Client: How does a small protein grip a surface crowded with arginines and serines, where water competes for every polar group and nonpolar patches are modest? That is the problem at this site on a bacterial HTH hxlR-type domain-containing protein, and I have a 71-residue minibinder for it.

The target sequence is: MTKFRTRKGALMRGSYGQFCPISMASEILCARWTPLLIREFLCGSTRFNDLRRGVPRMSPSLLSKRLGELETVGVIRSFKNKQGTQEYRLTKAGEDLRPLIMGIGTWGQRWVETEVSLNNLDPELLIWDMHRCLNIAPLPARRVCLQFVFSNLPKARQNYWLLADPQSGVEACYADPGYDVDLFSESTLRTMTAIWMGLDTVERAIDEGRLELSGEREVITCMQEWLGLSPFAHEKRMVD

The starting binder is: RRYFEGLDDEEFTEFFNADNPPFQEFARELRAELETLDVDYVRAFLARLGLQLKDPDDVEWILRMLREVEQ

Predicted starting complex, target first:
Amino acid sequence: MTKFRTRKGALMRGSYGQFCPISMASEILCARWTPLLIREFLCGSTRFNDLRRGVPRMSPSLLSKRLGELETVGVIRSFKNKQGTQEYRLTKAGEDLRPLIMGIGTWGQRWVETEVSLNNLDPELLIWDMHRCLNIAPLPARRVCLQFVFSNLPKARQNYWLLADPQSGVEACYADPGYDVDLFSESTLRTMTAIWMGLDTVERAIDEGRLELSGEREVITCMQEWLGLSPFAHEKRMVD
Amino acid sequence: RRYFEGLDDEEFTEFFNADNPPFQEFARELRAELETLDVDYVRAFLARLGLQLKDPDDVEWILRMLREVEQ
Repeated sequence: MTKFRTRKGALMRGSYGQFCPISMASEILCARWTPLLIREFLCGSTRFNDLRRGVPRMSPSLLSKRLGELETVGVIRSFKNKQGTQEYRLTKAGEDLRPLIMGIGTWGQRWVETEVSLNNLDPELLIWDMHRCLNIAPLPARRVCLQFVFSNLPKARQNYWLLADPQSGVEACYADPGYDVDLFSESTLRTMTAIWMGLDTVERAIDEGRLELSGEREVITCMQEWLGLSPFAHEKRMVD
Repeated sequence: RRYFEGLDDEEFTEFFNADNPPFQEFARELRAELETLDVDYVRAFLARLGLQLKDPDDVEWILRMLREVEQ
């Protein structure tokens, strides 16, 4: 077995040695993963396993440690709900971070090159993000099951589902939920990610053969509308 | 020192990531030594290398990262 070692950075975590409010805020906000965790809370995640879905490359142990740190500094608080399940919520101090986190996303959409962004494809994260932005208004007023097939992935990782229900909202499923499928969408993961980020369109992808749809006509014809887009999709890109 | 002795949670997370080249190399070597990857076998194997995983979620997470390297 090859000997493996990790490297620590040259500096101790947690101190810039400055009184500047930007520096003091950065002691909290610039720890790896923290802006992404705050994004999850701002999008409505309150449970540990939902947070994991938004930061899948963060180990569960690190996530647990970081939540404790954020609670200690007053960004979040924890509690048990009526069912006895552990939940976390932003405090007022945490909610005040919303414009900063959104500003980070705006800057990223404007200034990070498309090819750099599209090097980071993740089907589960895409489905998780899409479920939060899906617009149910153009869909039939009943449960609608949408299946996404990402044909370029290994077979075990090709299939994902969104369930839209007027009463209970939208659910992201990584295993077959067992309902009749109203729409099948087949594309590469790159194509669907680009569409959701606002870098491509449903119509263009169909016209160029990069996206195939089958199923209920009324669901197919309004796909660009119900799919929604990243909150940052409309930001003018300043680089290619 | 053992291979993984003294890892904190940040180092643990950084190393056991599918896009980390040292982990990718480790994953290929692990596959060469193991016919199947299950929770108990991987936990025992890592313990011999100095990494005691108490949280089963961490073992499951490592298995996910190992599967991503294969793909």

Consultant: Charges need partners, and polar groups that lose water need replacement hydrogen bonds. The starting binder approaches mainly with helices 1 and 4, which meet the target's loop from P56 to S59 and the helix that follows. All structures and effects here come from computation, with no experimental measurement.

Client: What does F12M do, in the binder's helix 1?

Consultant: Computed binding goes up. The binder's F12 rests against target S59, whereas M12 only grazes S59 and S61. Next door, binder T13 gains a hydrogen bond to the backbone of target S59. Replacing a rigid ring with a flexible chain may let that neighbour settle against the loop. This mutant becomes the parent sequence, the one that the next edit is made on and compared with.

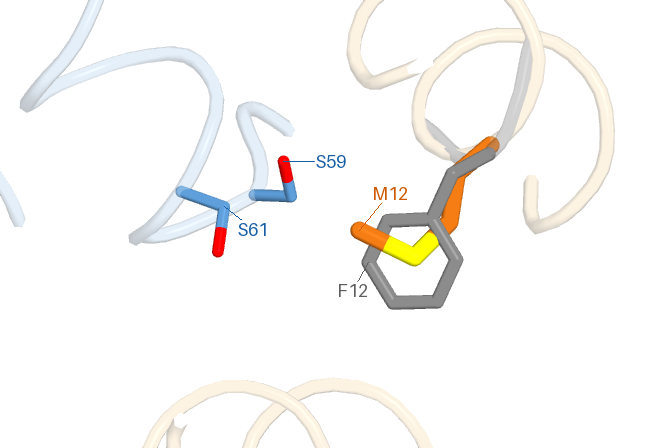
F12M beside target S59 and S61, with the old side chain gray, the new one orange and the target's residues blue. In every panel, a dashed line is a polar contact in that particular model; the text counts only contacts that most of the models share.

Client: And D9Y, in the same helix?

Consultant: It is predicted to be tolerated, with no real gain. Binder D9 lies against target S61 and L62, and tyrosine keeps those contacts while also reaching K65. The added surface may be offset by the loss of a negative charge near that lysine. The parent sequence keeps D9.

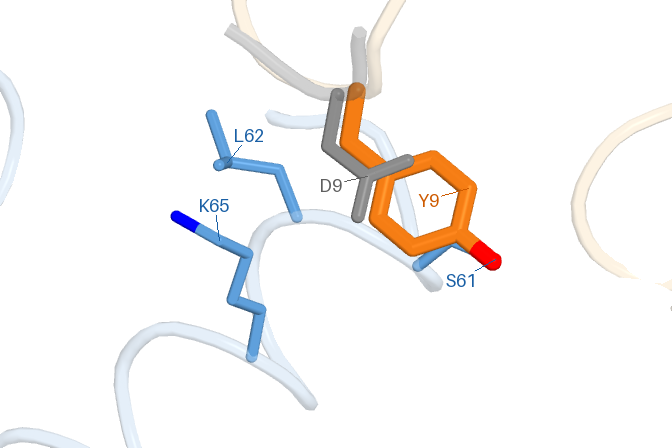
D9Y with target S61, L62 and K65.

Client: Over in helix 4, what about W61M?

Consultant: That mutant is far less likely to bind, by the model. Binder W61 lies along target R57, M58, S59 and P60, and hydrogen bonds to the backbone of P56 and M58. With methionine, the binder has no reliable predicted placement, so there are no new contacts to interpret. Presumably a thin side chain cannot replace the broad indole ring and its NH donor. W61 stays.

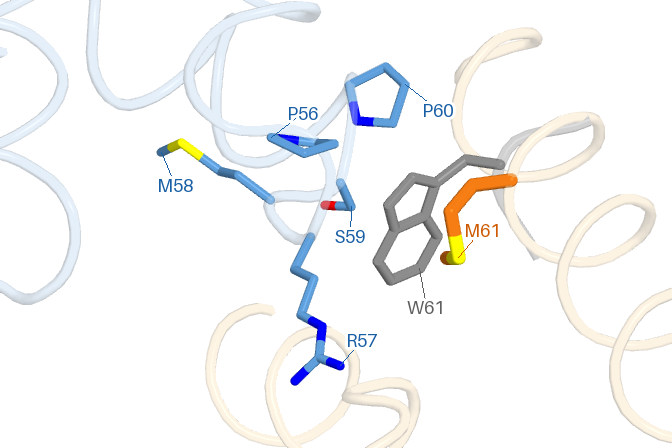
W61M laid onto the parent's pose, with target P56 through P60.

Client: How does L30F fare, in helix 2?

Consultant: It is superior by the score. Neither leucine nor phenylalanine keeps up a contact with the target from here, so the contacts do not explain the gain. An effect on the binder's own packing is possible, but that is conjecture. The parent sequence now carries F12M/L30F.

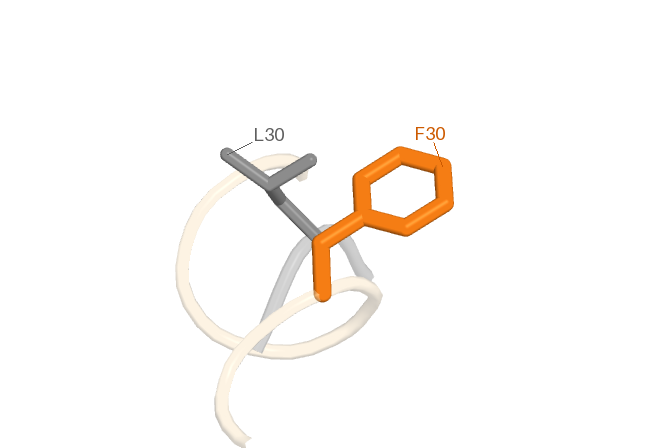
L30F in the binder, with no target residue near enough to be drawn.

Client: What happens with D58F, in helix 4?

Consultant: The modelled interface deteriorates sharply. Binder D58 hydrogen bonds to both the backbone and the side chain of target S61, near the start of a helix, where a carboxylate is a natural partner for exposed NH groups. Phenylalanine leans on target S59 and S61 but cannot form those bonds, which probably accounts for the loss. Binder D9 picks up a hydrogen bond to S61 without rescuing the mutant, and D58 is retained.

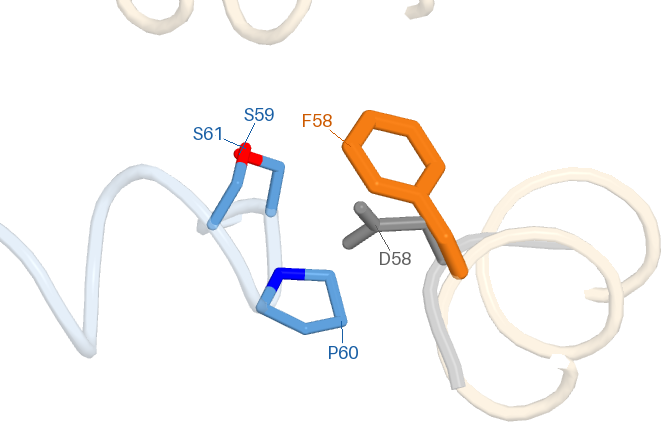
D58F with target S59, P60 and S61.

Client: And T13L, back in helix 1?

Consultant: This edit is predicted to be severely damaging. Binder T13 nestles against target W33, M58 and L62 while hydrogen bonding to the side chain and backbone of S59. The leucine mutant yields no trustworthy bound arrangement. Threonine offers a methyl and a hydroxyl in little space, so leucine may suffer from its extra bulk, its lack of a hydroxyl, or both. The parent sequence keeps T13.

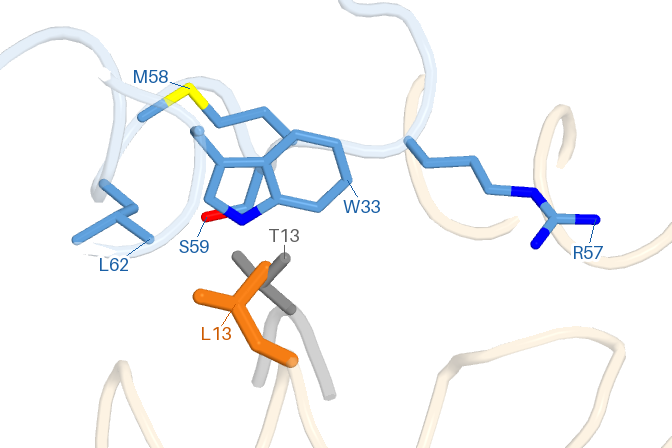
T13L among target W33, R57, M58, S59 and L62.

Client: What does W61F give?

Consultant: Computed binding goes down a long way. Phenylalanine still covers target R57 through P60, but tryptophan's hydrogen bonds to the backbone of P56 and M58 are gone. Binder R64 also changes partners, bonding to the backbone of target P56 and giving up salt bridges with target D122 and E124. This suggests that aromatic packing alone is insufficient here, and that the arginine fills the vacancy at a cost. The edit is dropped.

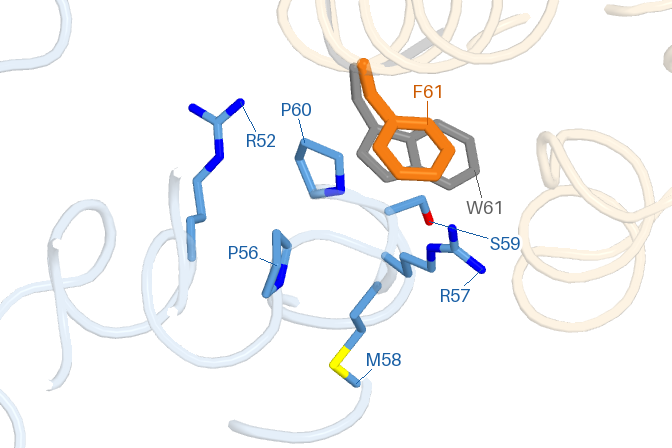
W61F with target R52 and the stretch from P56 to P60.

Client: What about N17D, in the binder loop after helix 1?

Consultant: The mutant is about level with the parent sequence by the score. A hydrogen bond from binder N17 to target R57 becomes a salt bridge from D17. A charged group costs more to take out of water, which may cancel the added attraction. The edit is not carried forward.

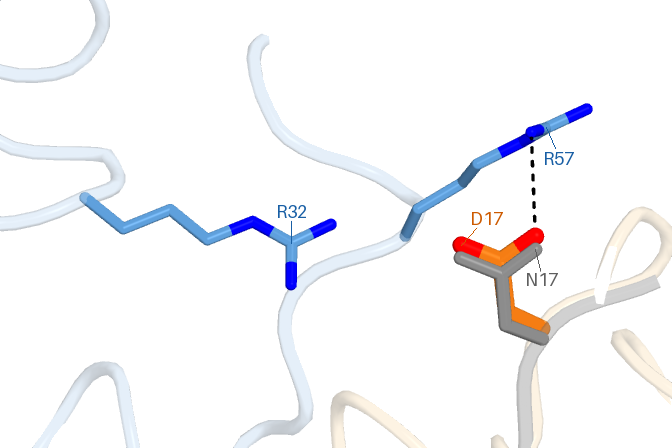
N17D near target R32 and R57.

Client: And E10D, which shortens an acid in helix 1?

Consultant: Computed binding hardly moves. Binder E10 touches target L62 and forms a salt bridge with R66. Aspartate does the same and also pairs with target K65, while binder E14 gains a salt bridge with target R32. Additional ion pairs in a model need not add up to an advantage, perhaps because water screens them. E10 remains.

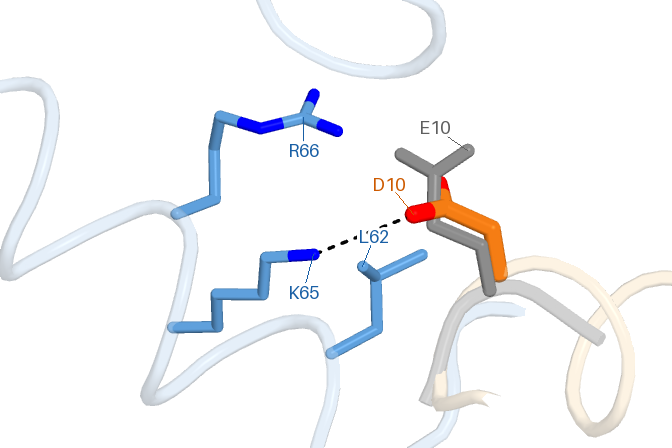
E10D with target L62, K65 and R66.

Client: How does N17Q compare with the parent sequence?

Consultant: The modelled interface improves. Where binder N17 hydrogen bonds to the side chain of target R57, the longer glutamine bonds to its backbone. Binder D19 and E68 lose their salt bridges with R57, and E68 pairs with target R157 instead. The extra methylene may provide a reach that both asparagine and aspartate lack, although the new bond cannot be separated from the reshuffled charges. The parent sequence becomes F12M/N17Q/L30F.

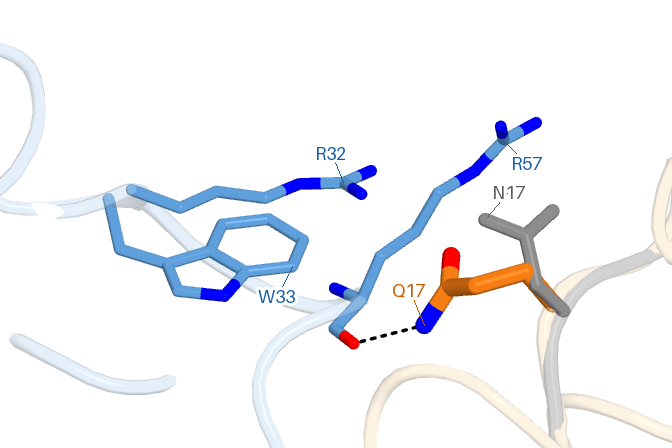
N17Q with target R32, W33 and R57, the old binder laid onto the new pose.

Client: What is the result for W61H?

Consultant: It is far inferior by the score. Histidine touches target R57, S59 and P60, but lacks tryptophan's packing against M58 and its bonds to the backbone of P56 and M58. Binder Q17 now rests against target R57, and binder E68 loses its salt bridge with target R157. Histidine can donate a hydrogen bond, so the likely lesson, taken with methionine and phenylalanine, is that this spot needs a large ring with a donor in just the place that tryptophan puts it. W61 is kept.

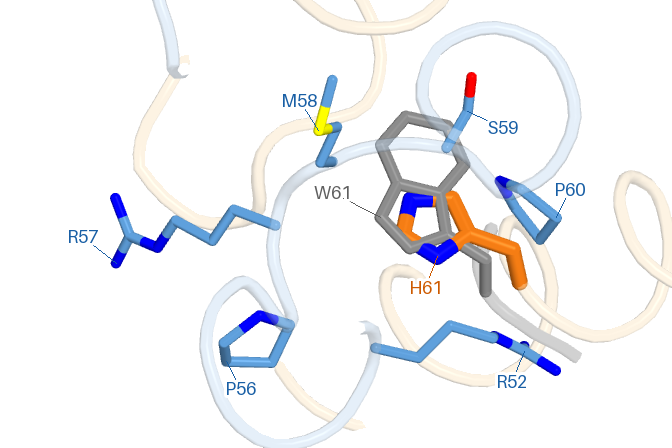
W61H with target R52 and P56 through P60.

Client: And D57L, in helix 4?

Consultant: By the model, this mutant is about as likely to bind as the parent sequence. Binder D57 sits against target R52 and P60 and forms a salt bridge with R52, while leucine retains only the P60 contact. Either that ion pair contributes little or nonpolar contact with the proline makes up for it. D57 stays in place.

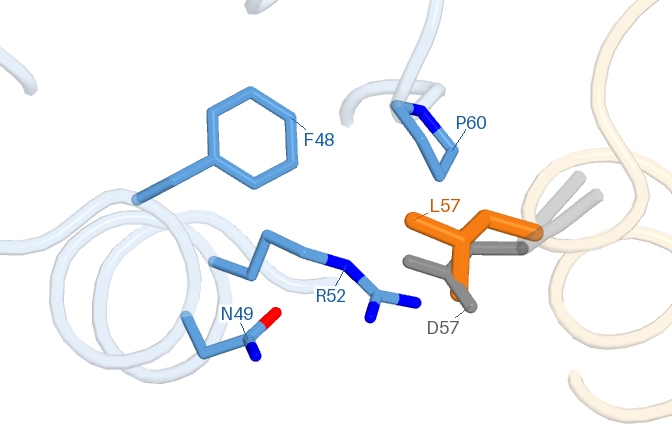
D57L with target F48, N49, R52 and P60.

Client: What does F30H do, in helix 2?

Consultant: Computed binding is essentially unchanged. Histidine, like phenylalanine, has no lasting contact with the target here. Since phenylalanine outscores leucine and histidine matches phenylalanine, a flat ring may suit this part of the binder, but the interface offers no explanation. The parent sequence keeps F30.

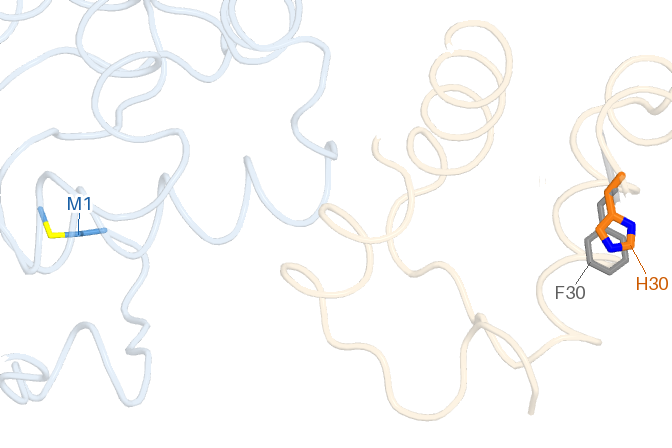
F30H with target M1.

Client: And Y3F, in the binder's N-terminal loop?

Consultant: The edit is predicted to be tolerated, without benefit. Neither ring engages the target consistently, so removing the hydroxyl apparently costs the interface nothing. Y3 is retained.

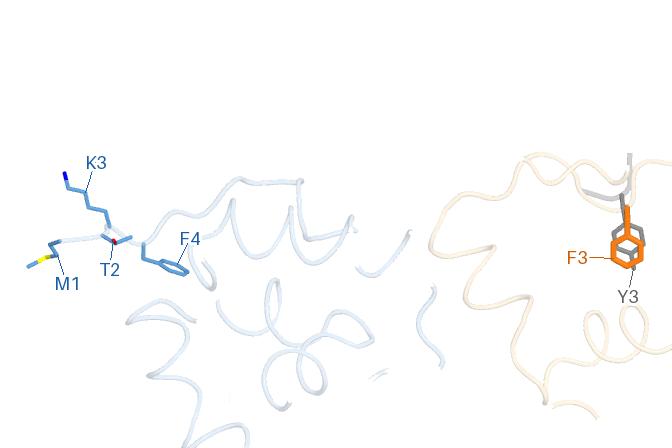
Y3F with target M1, T2, K3 and F4.

Client: What about R1K?

Consultant: The modelled interface is neither better nor worse to any real degree. The edit preserves the positive charge at the binder's tip, and neither side chain holds a stable contact with the target. R1 stays.

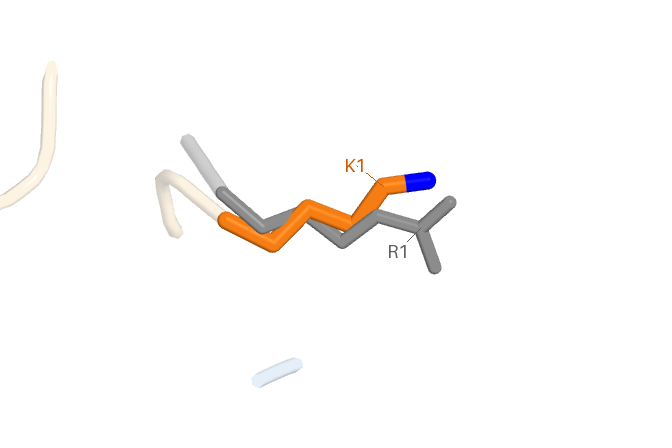
R1K in the binder, with no target residue close enough to show.

Client: Which design comes out best overall?

Consultant: The one carrying F12M/N17Q/L30F. By the model it is far more likely to bind than the starting binder, and its interface is predicted with confidence.

Its sequence is: RRYFEGLDDEEMTEFFQADNPPFQEFAREFRAELETLDVDYVRAFLARLGLQLKDPDDVEWILRMLREVEQ

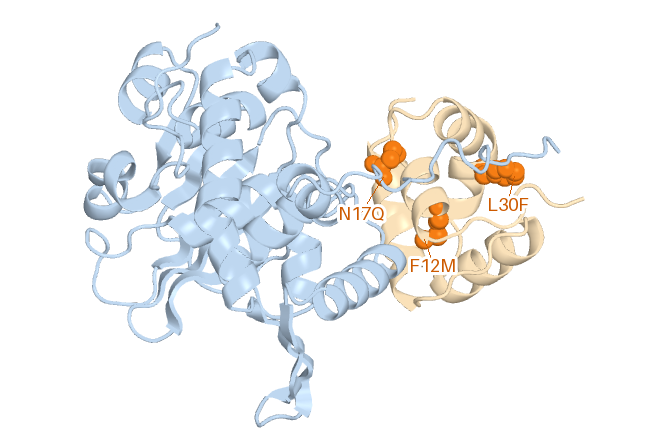
The whole final complex, with the target pale blue, the binder pale orange and the side chains of F12M/N17Q/L30F as orange spheres.

Client: So what does this target want from a binder?

Consultant: The predictions favor closely fitted hydrogen bonds to the target's stretch from P56 to S61, especially its backbone. Binder positions 61, 58 and 13 carry the interface. Position 61 calls for tryptophan, to cover the loop and bond to its backbone. Position 58 suits a small acceptor, aspartate, facing target S61. Position 13 suits threonine, which bonds to target S59 while fitting against W33, M58 and L62. Around them, the model prefers methionine to phenylalanine at binder position 12, and at 17 a glutamine that reaches the backbone of target R57. At binder position 30, off the interface, phenylalanine and histidine serve about equally.

The edits to avoid are smaller substitutes for binder W61, even aromatic ones, and larger nonpolar side chains in place of D58 or T13. Binder acids do pair with target R32, R52 and R157, but the edits that add salt bridges at binder positions 10 and 17, or remove one at 57, leave computed binding about the same. Despite the site's positive charge, the predictions favor shape and hydrogen bond placement over extra ion pairs.